# Fitting a nanobody to an HxlR-type helix-turn-helix protein

A surface that mixes nonpolar side chains with charged ones poses a double problem: a binder must cover the first without burying the second unpaired. The target here, an HTH hxlR-type domain-containing protein from Bacillota, presents such a site across helices, strands and a connecting loop.

Target sequence: MNKSLICPRFEKAINIMSQRWTGLIIYQLLSGPQRFCSIETSIGISGRLLSERLKSLENEGIVKREVFSETPVRIEYSLTEKGRSLEPFMKALEKWSQAWLEPESLPEK

Starting nanobody sequence: QVQLVESGGGLVQPGGSLRLSCVASGFTFSDPNANYGGWFRQAPGKEREGLSLIDVLRGDVTSYSDSVKGRFTISRDNAKNTVYLQMNSLKPEDTAVYYCVAVILGSGEDPNYWGQGTQVTVSS

Residues are numbered sequentially along each chain, not by an antibody convention. All structures and binding effects described here are computed, and only experiment could confirm them. Each mutant is made from, and compared with, the working design, meaning the best design so far.

## The strands and their connecting loop

The first mutant, Y to K at position 36, is less likely to bind, by the model. In the starting design, Y36 of CDR1 lies against target R65, V67 and I75, whereas the mutant has no reliable placement. Lysine probably suits this strand surface poorly because it removes a broad ring and brings positive charge toward an arginine.

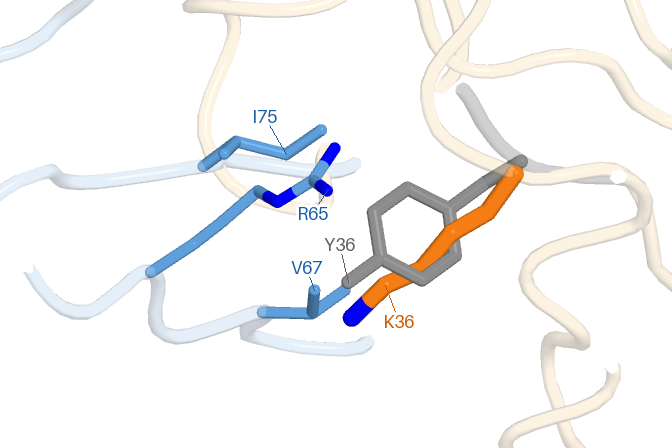
Y to K at position 36 is overlaid on the earlier pose, with the old side chain gray, the new one orange, and target R65, V67 and I75 blue. These views use one predicted model apiece and draw its polar contacts as dashes; the text follows the consensus of the predictions, so the two can differ.

Substituting D to I at position 110 is predicted to diminish binding. This CDR3 aspartate only grazes target P72, and the mutant's position on the target is uncertain, so the contacts do not explain the loss.

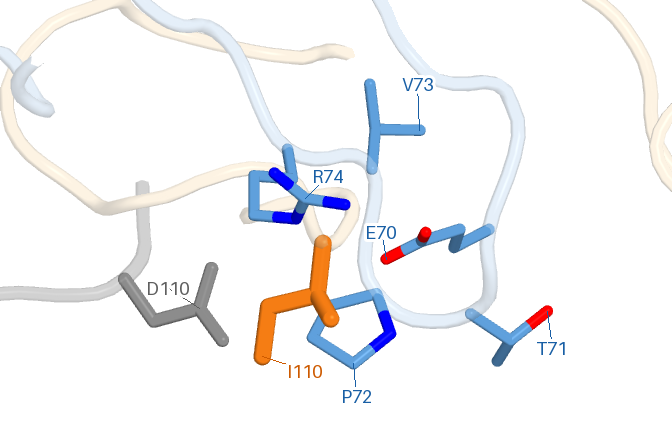
D to I at position 110 is laid onto the earlier pose beside target residues E70 through R74.

A mutant combining N to S at position 35, Y to P at position 36 and D to M at position 55 has a lower modelled likelihood of binding. Binder N35 has no consistent partner, but Y36 covers the strands and D55 in CDR2 forms a salt bridge with target R65. No dependable complex emerges. Losing the ring or the acid could be responsible, although the three effects cannot be separated.

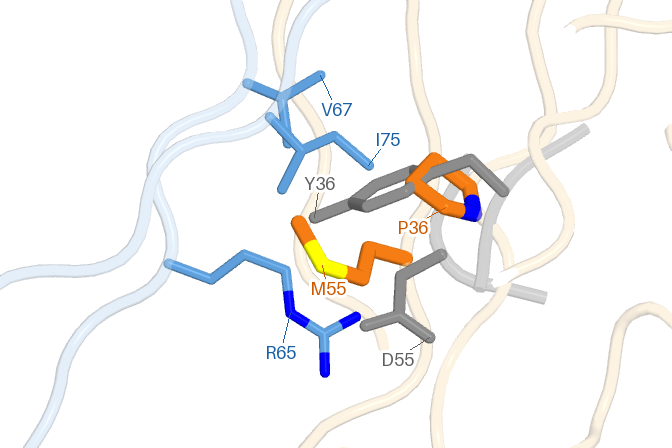
Y to P at position 36 and D to M at position 55 appear with target R65, V67 and I75.

In CDR3, V to R at position 103, G to W at position 108 and N to A at position 112 are together predicted to diminish binding. Beforehand, V103 rests on target V73 and I75, G108 brushes target C37, and N112 lies against target P72 and V73 while hydrogen bonding to the V73 backbone. The mutant cannot be placed securely. Charge on a nonpolar patch, added bulk and a missing hydrogen bond are all plausible causes.

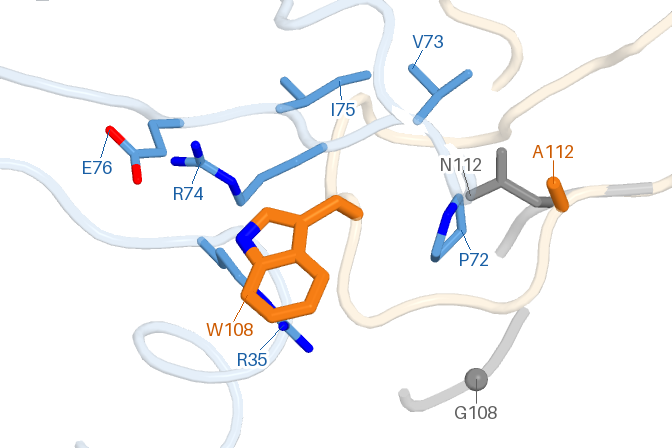
G to W at position 108 and N to A at position 112 are overlaid on the earlier pose, with target R35 and P72 through E76.

On its own, N to R at position 112 makes the nanobody less likely to bind, by the model. Asparagine offers a compact amide to the target backbone at V73. Arginine can also donate hydrogen bonds but may be too long for this spot, though its contacts remain unresolved.

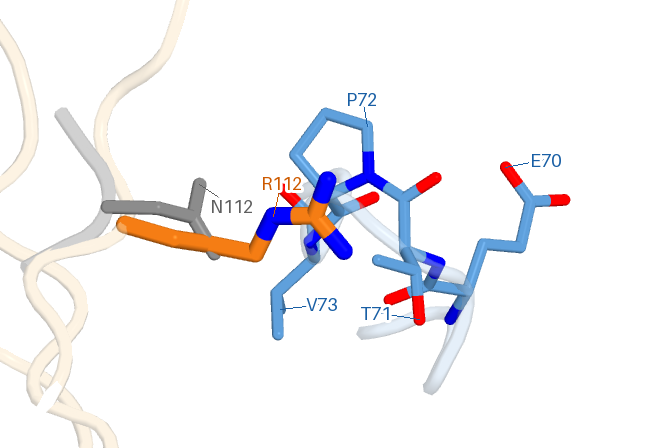
N to R at position 112 is shown on the earlier pose beside target E70, T71, P72 and V73.

With N to V at position 112, predicted binding also diminishes, and no clear bound arrangement results. Valine could in principle pack against target P72 and V73, but its side chain cannot hydrogen bond. Nonpolar contact alone therefore seems insufficient here.

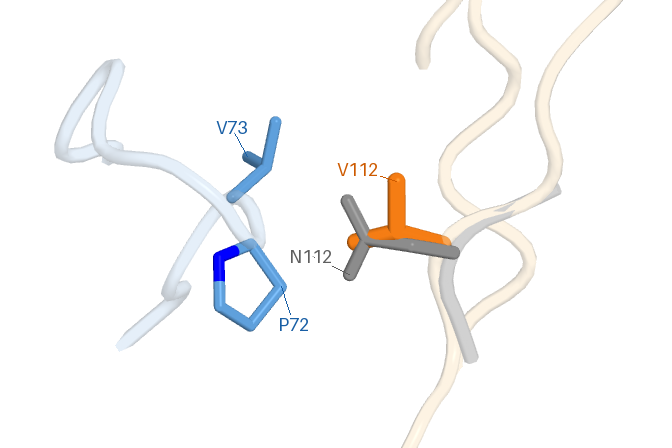
N to V at position 112 is overlaid on the earlier pose next to target P72 and V73.

## CDR3 and the helix around target C37

The mutant carrying D to F at position 110 is less likely to bind, by the model. The aspartate's light touch on target P72 gives way to an undetermined interface. Since isoleucine also fares poorly, this position may prefer a small polar or acidic group to a hydrophobic one.

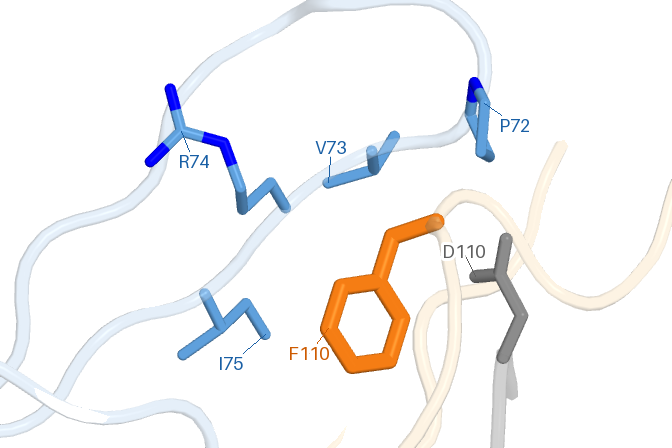
D to F at position 110 is laid onto the earlier pose with target P72, V73, R74 and I75.

Making D to P at position 55, T to N at position 62 and E to D at position 109 together is predicted to diminish binding. The original residues respectively pair with target R65, contact V67 and form a backbone hydrogen bond to R35. The mutant has no trustworthy placement. Proline removes the acid and restricts the CDR2 backbone, which is one possible cause among several.

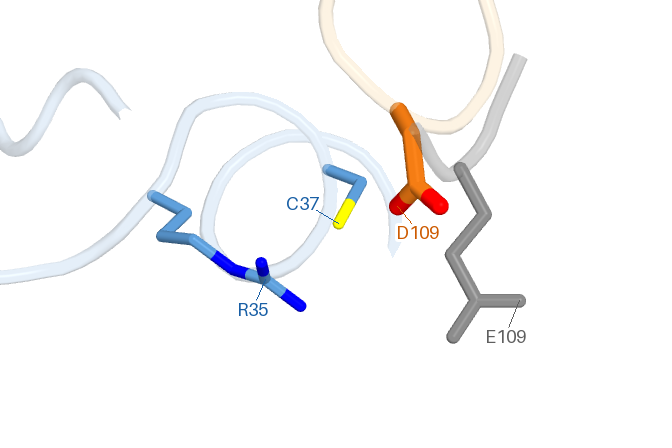
E to D at position 109 is shown with target R35 and C37.

The substitution S to G at position 107 is predicted to boost binding greatly, and this mutant becomes the working design. Serine makes no lasting contact, and glycine only skims target E40. The clearer gain is at binder D110, which now lies against target C37 and hydrogen bonds to its backbone. Glycine permits backbone angles that other residues disfavor, so it may let CDR3 settle against the helix.

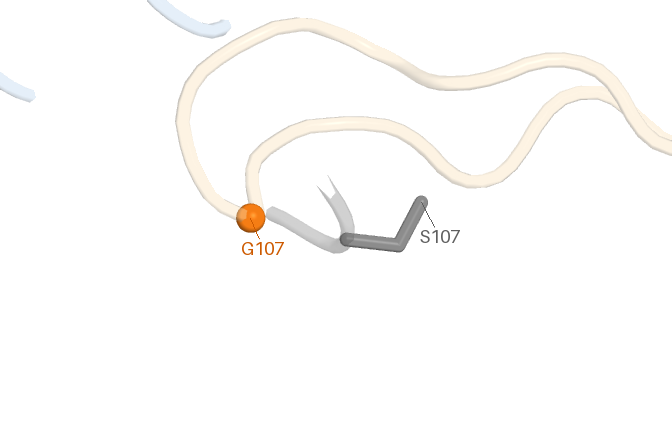
S to G at position 107 is shown with the old binder laid onto the new pose and no target residue near enough to draw.

## CDR1 and the helix around target R48

With N to L at position 33, the nanobody is more likely to bind, by the model, and L33 joins G107 in the working design. Asparagine hydrogen bonds to the backbone of target R48, whereas leucine packs against G47 and R48, plausibly using the space left by glycine and the nonpolar stem of arginine.

Other contacts shift as well. Binder D31 gains a salt bridge with target R48, N35 a hydrogen bond to R65, and L57 contact with K55. Meanwhile, binder Y36 loses a hydrogen bond to R65, and L53 and T62 leave target V67. The benefit may reflect this wider adjustment.

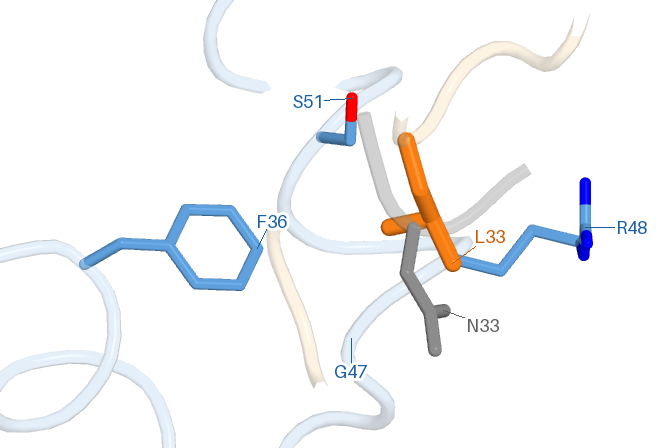
N to L at position 33 appears with target F36, G47, R48 and S51.

Combining P to I at position 32, N to E at position 35 and L to V at position 105 sharply diminishes predicted binding. In the working design, the P32 backbone hydrogen bonds to target S51 and K55, N35 engages target R65 and I75, and L105 rests on target F36. The mutant yields no convincing complex. Proline may help shape CDR1, but this comparison cannot single out one substitution.

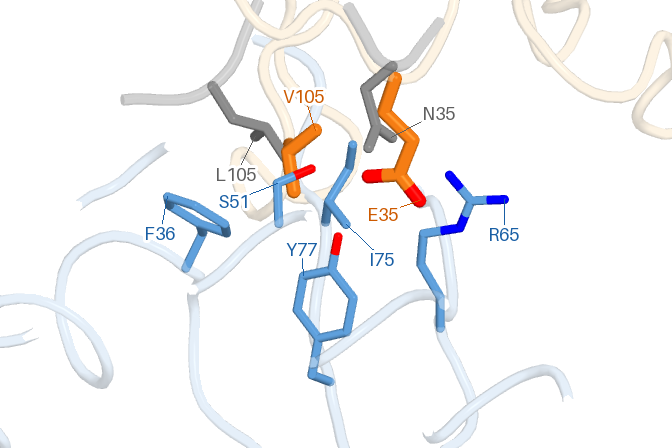
N to E at position 35 and L to V at position 105 are overlaid on the earlier pose with target F36, S51, R65, I75 and Y77.

## CDR3 between target V73 and C37

The mutant with V to T at position 101 is far less likely to bind, by the model. Valine sits against target V73, while threonine hardly reaches it, and binder L57 also loses contact with target K55. The two side chains are similar in shape, so the penalty probably comes from putting a hydroxyl where a methyl group meets a nonpolar surface.

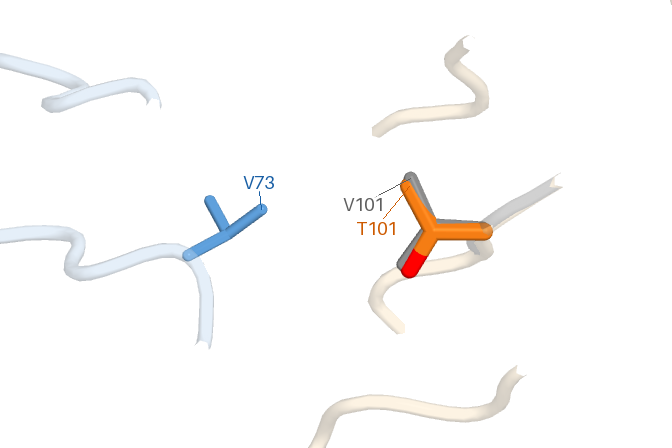
V to T at position 101 is shown beside target V73.

Reversing a charge, E to R at position 109, is predicted to diminish binding substantially. The glutamate now packs against target C37, whereas arginine holds no steady contact. Repulsion from nearby target R35 may contribute.

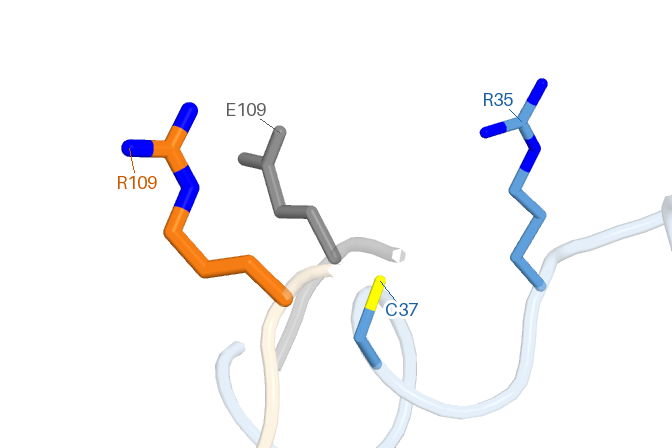
E to R at position 109 appears with target R35 and C37.

After N to M at position 112, binding is much less likely, by the model, and the nanobody has no well-defined position. Methionine lacks the amide that bonds to the target V73 backbone. Together with the arginine and valine results, this suggests that both short reach and hydrogen bonding matter.

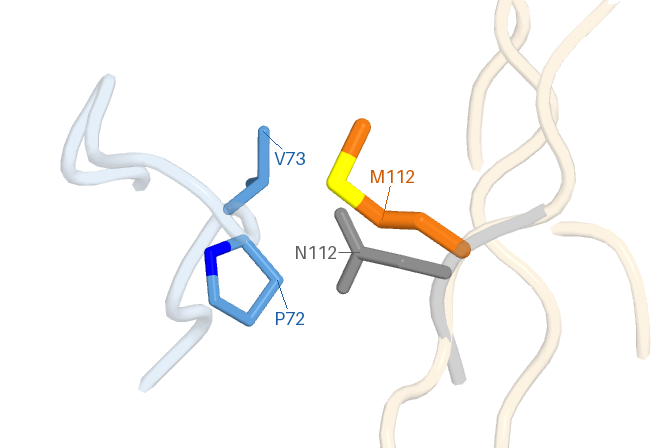
N to M at position 112 is drawn with target P72 and V73.

## CDR1, CDR2 and the surface around target R65

The combination of L to Y at position 33, Y to D at position 36 and R to Y at position 58 is predicted to diminish binding severely. It replaces the leucine against target G47 and R48, the ring over the strands, and an arginine that forms a salt bridge with target E58 and a hydrogen bond with N59. New contacts cannot be assigned. Any relief of repulsion between binder R58 and target R65 is apparently outweighed.

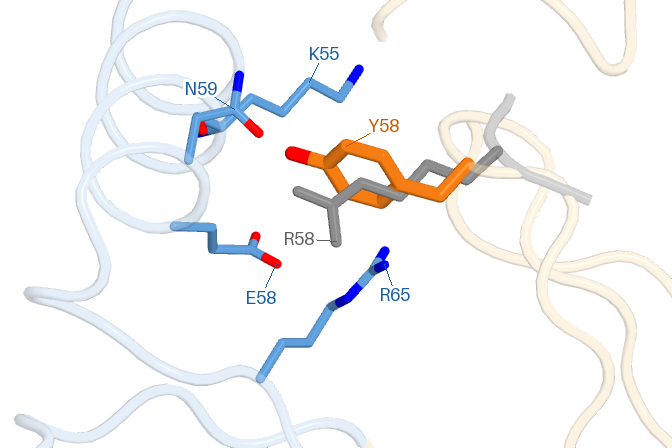
R to Y at position 58 is laid onto the earlier pose with target K55, E58, N59 and R65.

A mutant with N to E at position 35, V to P at position 56 and L to V at position 105 is more likely to bind, by the model, and all three substitutions are kept. E35 turns the hydrogen bond with target R65 into a salt bridge, retains contact with I75, and adds packing and a hydrogen bond with Y77. Position 56 has no steady contact before or after, and V105 still meets target F36.

Elsewhere, binder Y36 regains its hydrogen bond to target R65, L53 returns to V67, and the G108 backbone bonds to E40. Binder P32 loses its bonds to target S51 and K55, and L33 leaves G47. The new charge pair is an attractive explanation, but it is not isolated. E35 and V105 also occur in the unfavorable mutant containing I32, so the contrast could reflect keeping P32, adding P56, or both.

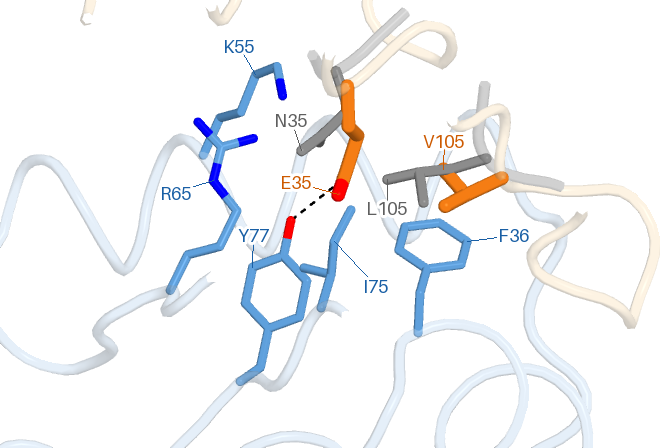
N to E at position 35 and L to V at position 105 appear with target F36, K55, R65, I75 and Y77.

## The interface as a whole

This last mutant is the best design overall and is far more likely to bind than the starting nanobody, by the model. It carries L33, E35, P56, V105 and G107.

Final sequence: QVQLVESGGGLVQPGGSLRLSCVASGFTFSDPLAEYGGWFRQAPGKEREGLSLIDPLRGDVTSYSDSVKGRFTISRDNAKNTVYLQMNSLKPEDTAVYYCVAVIVGGGEDPNYWGQGTQVTVSS

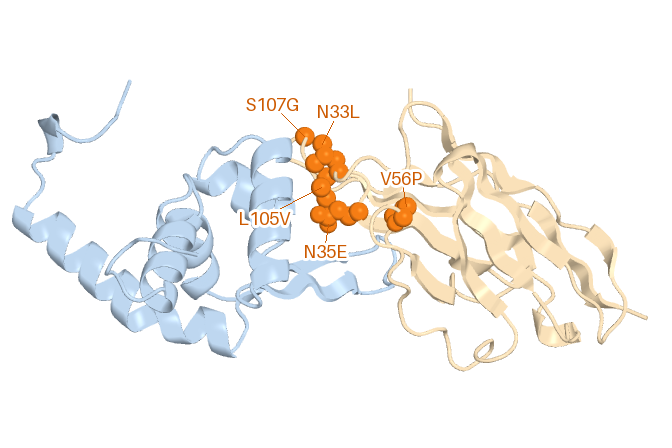
The whole final complex shows the target in pale blue and the binder in pale orange, with side chains that differ from the start as orange spheres.

The predictions favor a nonpolar core over target V67, V73 and I75, supplied by the ring of binder Y36 together with F40, L53, V101 and V103. Aliphatic side chains at binder positions 33 and 105 cover target R48 and F36. Around this core, the favored design pairs opposite charges: acids at positions 35 and 55 face target R65, D31 faces R48, and R58 faces E58. Several of these assignments rest on modelled contacts or combined substitutions alone.

In CDR3, the predictions favor glycine at position 107 and short polar side chains that reach the target backbone, with D110 at F36 and C37, and N112 at V73. They disfavor lysine at position 36, threonine at 101, arginine at 109, hydrophobic residues at 110, and long or nonpolar replacements at 112.